Designing an antibody against a putative Se/S carrier protein

The target is a bacterial protein annotated as containing a putative Se/S carrier protein-like domain, and the sequence here may be just one domain of it. The site spans two lysine-bearing helices and neighbouring loops, with an acidic patch at one side.

Target sequence: METAEYSVVLFYSTSNALQAEKLFKKTGVAIKLIPVPRQLSSDCGICLRFDRPDEPSVKAILEKKQIEIQGIHPI

Starting antibody Fv: VH: EVQLVESGGGLVQPGGSLRLSCAASGYTFTDYAIHWVRQAPGKGLEWIGGIKARSGSTIFSPKFKGRFTISADTSKNTAYLQMNSLRAEDTAVYYCARRSWSLAFDYWGQGTLVTVSS VL: DIQMTQSPSSLSASVGDRVTITCRASSSDIGYFVHWYQQKPGKAPKLLIYSESNLQSGVPSRFSGSRSGTDFTLTISSLQPEDFATYYCQQSLDYPTFGQGTKVEIK

This is the structural model for those sequences.
């Protein structure tokens, strides 16, 4: 019984998170900025949630635009 | 096999409205976005917008924002393009296409013709 | 916005010829995010090449894609009669935009 499966991108700063949100909105990859879930920690308190199947797209875009991330984690 | 089938095209007067449907099958509908692309007679391809069905998240070409909306019904595996305030220049074949994780459009419907004429 | 400028707008070639079609991106940073489509008259577009150089399943190996800087090239190594079509490039790093198309005519 699977419902929605999400992952998050963790960032070093709020600036990086906001930059990523703006970038992804133009590509049409479905994302949402959310507070970092309590089972995770990062240097900033917000992260970017995305549908787990979209991870290849998310990674490729972040790498191409050279947005530094702390990591990508399932939630 | 993946299939997309558009419907709802036809003749409409200027200023009118029309809703197109894109019925999807052969894959997990909520895993992929559906986009709309149109092609005026004898012209190239023009992207309109898309929707990720799971979240309802949409993206629109700035050109079409305000007149067109996109929605999806996950219980029917169907995406919709609502077109309002139609003009003659909106005459085109309208395609729906599935967006792959490579961000290409890997499967397309057959298209549905919309003619806006008095 | 990222514009894709396709050349040539049309060409004629014989069966067996090597054909190249070029798209130039207005931005140097789109690289991997270029795709190629074939459209036959009265039909929907069909994906040929995704992510610059990857062949879509079911597409003949005579089709290939490559990049040099902001120039992206679709190559048909030995043109066949069924390759009469219009070809489009498309970028996906920004709002999707297509090249204006290249019509390939046999003979």
């Amino acid at each position: 019984m699977e419902t929605a499966e999400y992952s998050v991108v963790l960032f070093y700063s709020t600036s990086n998170a906001l930059q990523a949100e703006k970038l992804f909105k133009k590509t049409g990859v479905a994302i949402k900025l959310i507070p970092v879930p309590r089972q995770l920690s990062s240097d900033c308190g917000i992260c970017l949630r995305f549908d787990r199947p979209d991870e290849p797209s998310v990674k490729a875009i972040l790498e191409k635009k050279q947005i530094e991330i702390q990591g990508i984690h399932p939630i | 096999e993946v299939q997309l089938v558009e419907s709802g095209g036809g003749l409409v007067q200027p200023g009118g409205s029309l809703r197109l449907s894109c019925a999807a099958s052969g894959y997990t509908f909520t895993d992929y976005a559906i986009h709309w692309v149109r092609q005026a007679p004898g012209k190239g391809l023009e992207w309109i917008g898309g929707i990720k069905a799971r979240s309802g998240s949409t993206i629109f070409s700035p050109k079409f924002k305000g007149r067109f909306t996109i929605s999806a019904d996950t219980s029917k595996n169907t995406a919709y393009l609502q077109m309002n305030s139609l003009r003659a220049e909106d005459t085109a074949v309208y395609y729906c296409a599935r967006r792959s994780w490579s961000l290409a459009f890997d499967y397309w419907g057959q298209g549905t013709l919309v003619t806006v004429s008095s | 916005d990222i514009q894709m400028t396709q050349s040539p707008s049309s060409l004629s070639a014989s069966v067996g010829d090597r054909v190249t079609i070029t798209c130039r991106a207005s931005s140097s940073d789109i690289g991997y995010f270029v795709h190629w489509y074939q459209q036959k008259p009265g039909k929907a577009p069909k994906l040929l090449i995704y992510s610059e150089s990857n062949l879509q399943s079911g597409v003949p190996s005579r089709f290939s894609g490559s990049r040099s800087g902001t120039d992206f090239t679709l190559t048909i190594s030995s043109l066949q009669p069924e390759d009469f079509a219009t070809y489009y490039c498309q970028q996906s790093l920004d709002y999707p935009t297509f090249g204006q198309g290249t019509k390939v005519e046999i003979k």

All structures and binding changes come from computational prediction, with nothing measured at the bench. Antibody residues are labelled heavy or light and numbered sequentially along each chain.

At the start, heavy K52 and R54 form salt bridges to the acidic patch, while heavy W101 lies against target P53. Heavy L103, light F33 and light L93 gather around target I61, and light D29 and D94 pair with target K65 and K26. Each mutant is made from the current lead, initially this design.

What does light Y95W, a larger aromatic in CDR-L3, do?

Result: Predicted affinity falls sharply, and the mutation is dropped. The backbone of light Y95 hydrogen-bonds to that of target K26, but the mutant cannot be placed reliably. Tryptophan has the same backbone groups, so its bulk may be the obstacle.

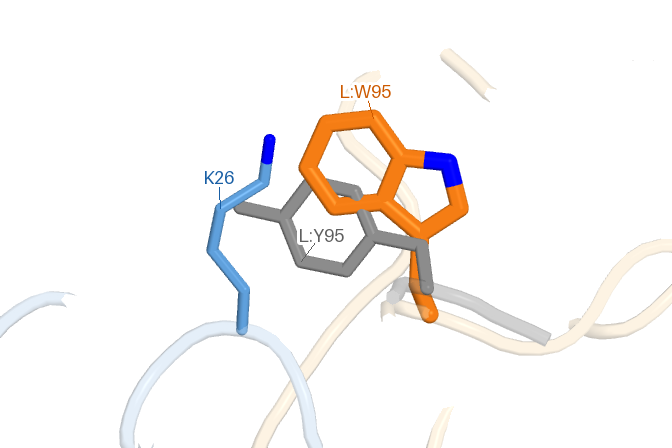
Light Y95W beside target K26, with the old side chain gray, the new one orange and the target blue. Each close-up shows one of several predicted models, with close polar atoms joined by dashes; the discussion ignores those that don't recur across predictions.

What if heavy K52Y is combined with heavy W101F?

Result: The pair is predicted to weaken binding greatly and is discarded. Tyrosine cannot reproduce the salt bridges from heavy K52, in CDR-H2, to target D51 and D54. In CDR-H3, phenylalanine offers target P53 less surface than tryptophan. No dependable complex emerges, and either loss could be responsible.

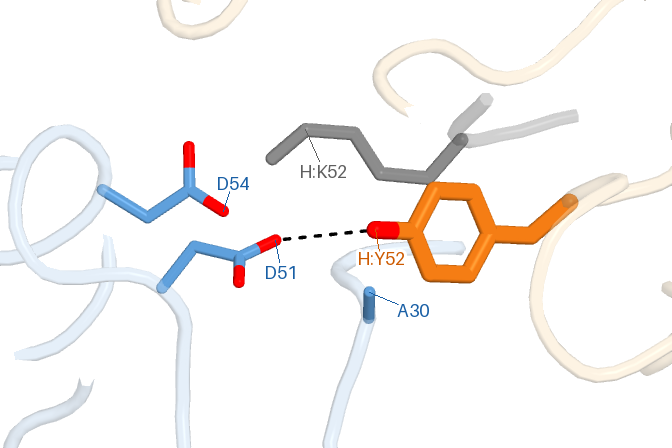
Heavy K52Y with target A30, D51 and D54.

How do heavy S102K and light F33Y fare together?

Result: This mutant is expected to be a far weaker binder, so the current lead stands. Heavy S102 has no steady contact, whereas light F33, in CDR-L1, rests on target A60, I61 and K64. The new geometry is uncertain, but a hydroxyl may suit that nonpolar surface poorly, or the added lysine may crowd CDR-H3.

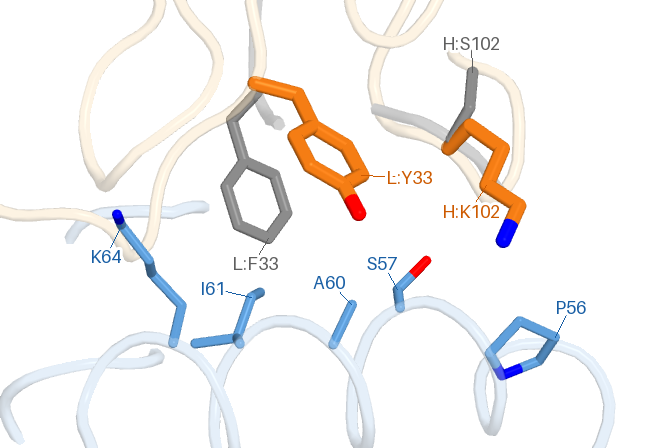
Light F33Y and heavy S102K with target P56, S57, A60, I61 and K64.

What follows from heavy R99L in CDR-H3?

Result: The predicted effect is strongly negative, and arginine stays. Heavy R99 hydrogen-bonds to the backbone of target T27, which a leucine side chain cannot do. That loss plausibly contributes to the lack of a well-defined complex.

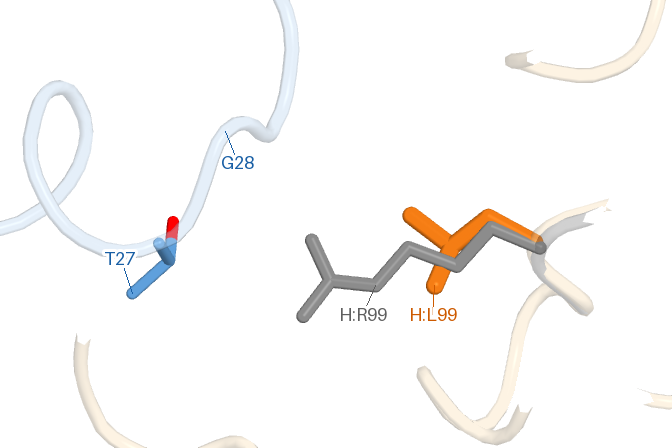
Heavy R99L with target T27 and G28.

What about heavy A33Q, light G31S and light Q56E?

Result: The set is expected to enhance affinity, and this mutant becomes the current lead. Where alanine has no steady contact, heavy Q33 reaches from CDR-H1 to hydrogen-bond with the backbone of target G28. Light 31 shifts from grazing target K64 to grazing K65, and light 56 stays out of contact. Heavy K52 and W101 gain packing on target D51 and P56 respectively, though light D29 loses its salt bridge. The glutamine's bond is an attractive explanation, but no mutant isolates it.

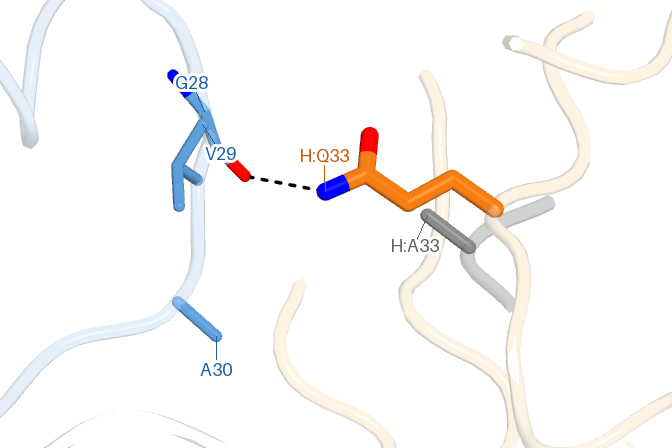
Heavy A33Q with target G28, V29 and A30.

Where do heavy D31N, heavy I59E and light L93I take the design?

Result: Predicted affinity drops steeply, and none is kept. In the current lead, heavy D31 sits against target P53, heavy I59 covers target G28, and light L93 only brushes target L23, K26, T27 and K65. Putting a charge in place of heavy I59 may be costly, though without a trustworthy structure the cause stays open.

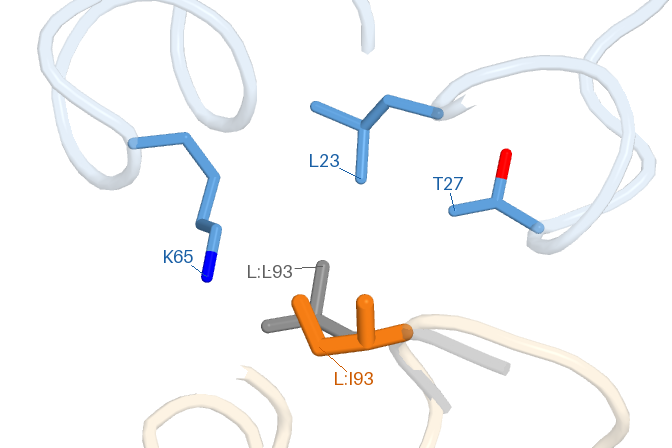
Light L93I with target L23, T27 and K65.

What happens with light S31F, light F33I and light E52D?

Result: They are expected to reduce affinity greatly and are set aside. Light S31 and E52 merely skim target K65 and K64, while light F33 lies against the helix carrying them. The mutant has no reliable placement. Trading that flat ring for a branched chain may spoil the fit, as may the bulk added at light 31.

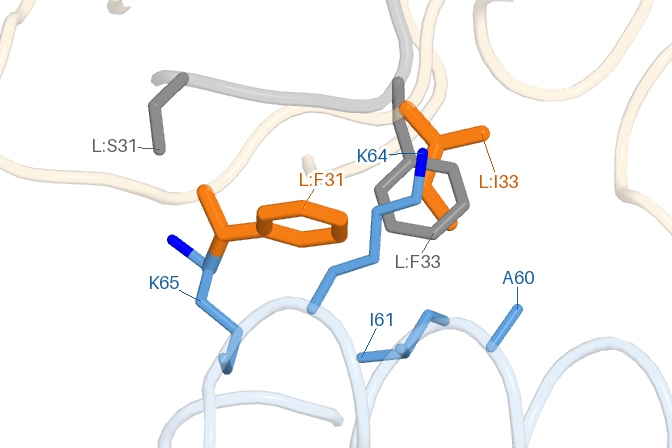
Light F33I and S31F with target A60, I61, K64 and K65.

And light F33E with light L93V?

Result: A much weaker binder is expected, leaving the current lead unchanged. Glutamate might seem a partner for target K64, but it replaces a ring that also covers nonpolar A60 and I61. Valine shortens a side chain already at the limit of its reach. Lost packing is a reasonable inference, though the bound arrangement is unresolved.

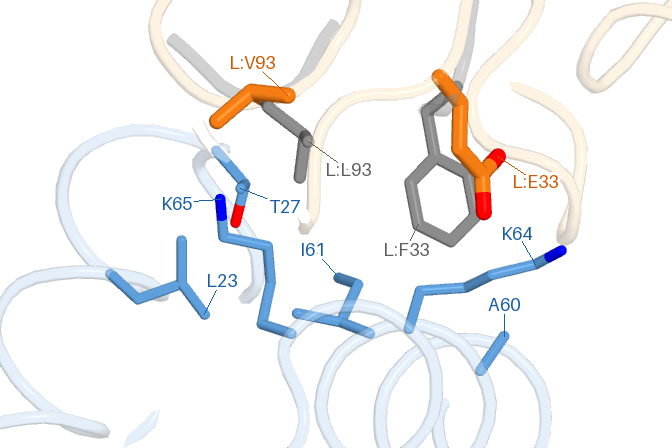
Light F33E and L93V with target L23, T27, A60, I61, K64 and K65.

How does the design respond to heavy K52Y, heavy R54H and light L93D?

Result: The trio is predicted to weaken binding severely and is rejected. Heavy K52 pairs with target D51 and D54, and heavy R54 with target E2 and D51. No convincing complex forms, perhaps because the acidic patch loses both positive partners. Light D93 may also bring charge into partly nonpolar surroundings.

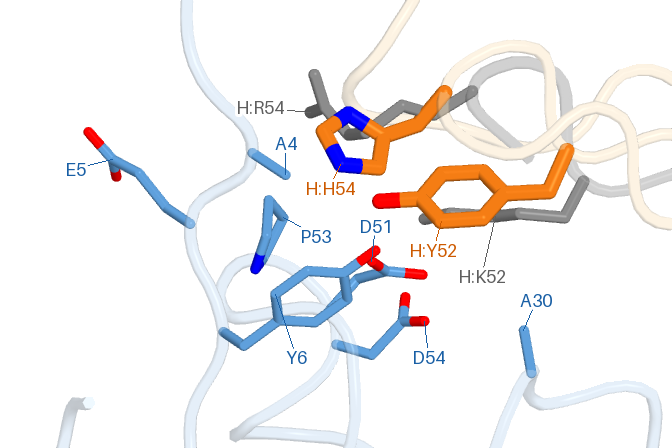
Heavy K52Y and R54H with target residues including A4, A30, D51 and D54.

What does light I30T in CDR-L1 do alone?

Result: Predicted affinity rises, making this the current lead. Isoleucine has no steady contact, and threonine only grazes target K64, so direct contact explains little. Elsewhere, light D29 recovers its salt bridge to target K65 while losing a backbone hydrogen bond to it, and light Y32 stops resting on target K64. Heavy Q33 adds a bond to the backbone of target T27 and packing against G28. The smaller, polar residue may let the loop and interface settle differently.

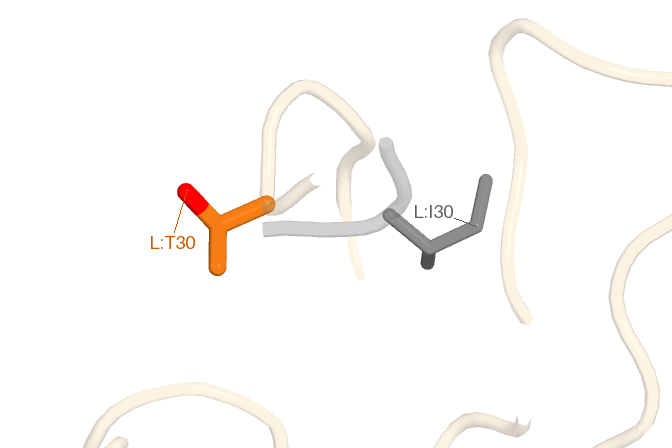
Close-up of light I30T.

What comes of heavy R54S with heavy R99K?

Result: The predicted effect is large and negative, so both arginines remain. Serine cannot keep the salt bridge from heavy R54 to target D51. Lysine preserves the charge at heavy 99 but may miss the bond to the backbone of target T27. The model finds no secure placement, and the two effects cannot be separated.

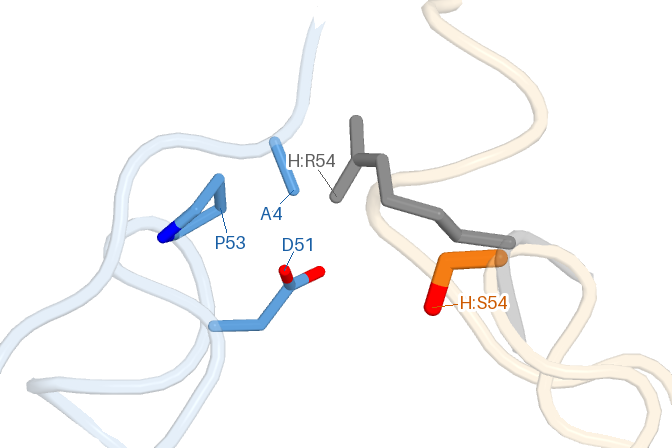
Heavy R54S with target A4, D51 and P53.

What is the effect of heavy R54K, light L93I and light Y95F?

Result: They are expected to reduce affinity sharply and are not retained. Heavy K54 touches target A4 but lacks arginine's salt bridge to D51. Light L93, now nestled against target L23, I61 and K65, keeps only I61 as isoleucine. Light F95 loses tyrosine's contact with target K26. Each swap is chemically conservative, yet each sheds contacts, suggesting that exact shape matters.

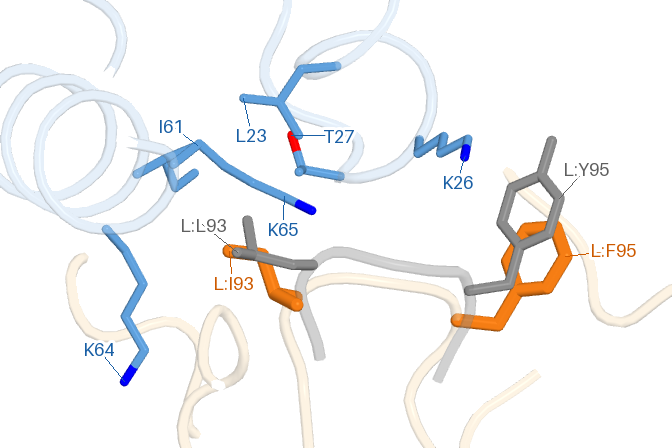
Light L93I and Y95F with target L23, K26, T27, I61, K64 and K65.

How about light T30D and light E52M?

Result: Predicted affinity falls a long way, and the current lead holds. Light E52, in CDR-L2, now forms a salt bridge with target K64 that methionine cannot make. Aspartate at light 30, near the same lysine, does not rescue the pair and might itself disturb the loop. The mutant's structure is too uncertain to say.

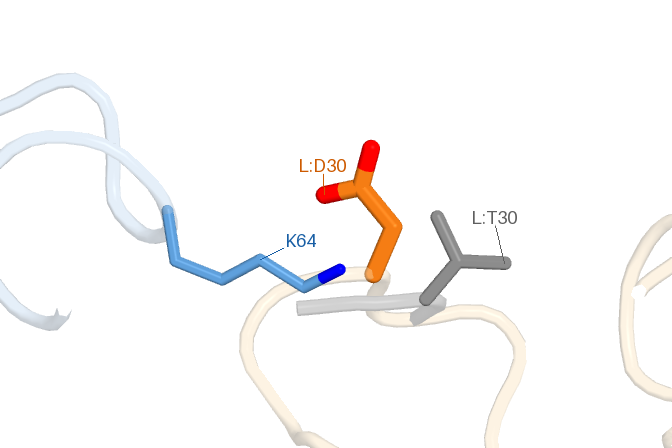
Light T30D with target K64.

What do heavy T30S and heavy Y32H do in CDR-H1?

Result: They are predicted to strengthen binding, and both join the current lead. Heavy T30 scarcely reaches target D51, whereas serine hydrogen-bonds to target E2. Heavy 32 has no steady contact before or after. Heavy R54 gains a salt bridge to target E2 and heavy W101 gains packing on target P53, although heavy D31 comes near the like-charged target D51. A closer fit to the acidic patch may explain the pair's benefit.

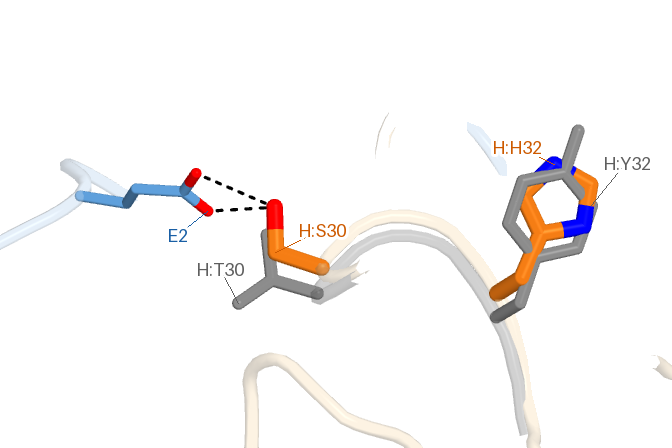
Heavy T30S and Y32H with target E2.

What if heavy K52N, heavy L103Y and light Y95V are combined?

Result: The mutant is expected to be a far weaker binder and is discarded. Heavy N52 bonds to the backbone of target G28 but gives up the salt bridges to D51 and D54. Heavy Y103 keeps leucine's contact with target I61 and adds packing and a hydrogen bond at T27. Light V95 loses touch with target K26. The new bonds apparently cannot repay these losses.

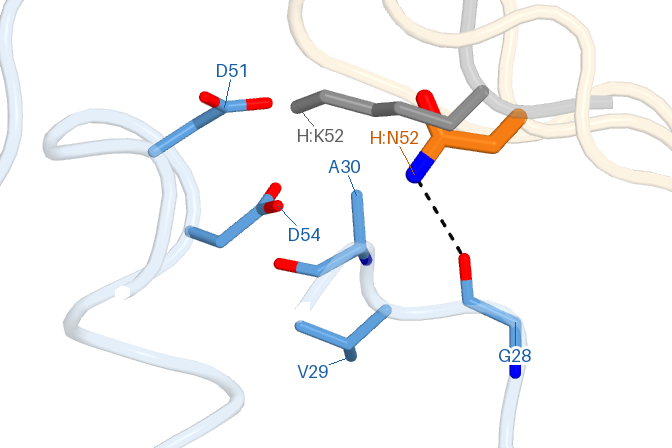
Heavy K52N with target G28, V29, A30, D51 and D54.

The best design carries heavy T30S, Y32H and A33Q with light I30T, G31S and Q56E. It is predicted to bind far more strongly than the start, with a confidently modelled interface.

Final sequence: VH: EVQLVESGGGLVQPGGSLRLSCAASGYTFSDHQIHWVRQAPGKGLEWIGGIKARSGSTIFSPKFKGRFTISADTSKNTAYLQMNSLRAEDTAVYYCARRSWSLAFDYWGQGTLVTVSS VL: DIQMTQSPSSLSASVGDRVTITCRASSSDTSYFVHWYQQKPGKAPKLLIYSESNLESGVPSRFSGSRSGTDFTLTISSLQPEDFATYYCQQSLDYPTFGQGTKVEIK

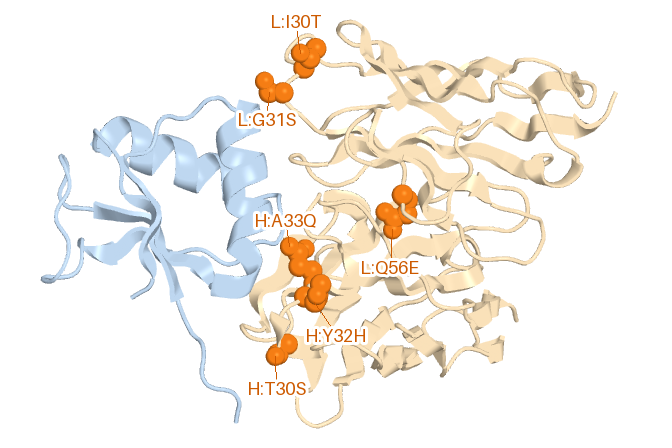
The final complex, with the target pale blue, the antibody pale orange and side chains that differ from the start as orange spheres.

What, then, does this target want? The predictions favor positive charge facing target E2, D51 and D54, supplied by heavy K52 and R54, and negative charge facing target K65, K64 and K26, supplied by light D29, E52 and D94. They favor nonpolar packing around target I61 from light F33, light L93 and heavy L103, with heavy W101 against target P53 and P56 and light Y95 against target K26. Long hydrogen-bond donors, heavy R99 and Q33, suit the target backbone at T27 and G28, and small polar residues suit position 30 of both chains.

The predictions disfavor leucine at heavy 99 and tryptophan at light 95. Combined mutations also suggest avoiding lost salt bridges or a reshaped light F33 or L93. The predicted gains come from mutants that leave these central contacts in place and alter positions with little or no previous contact.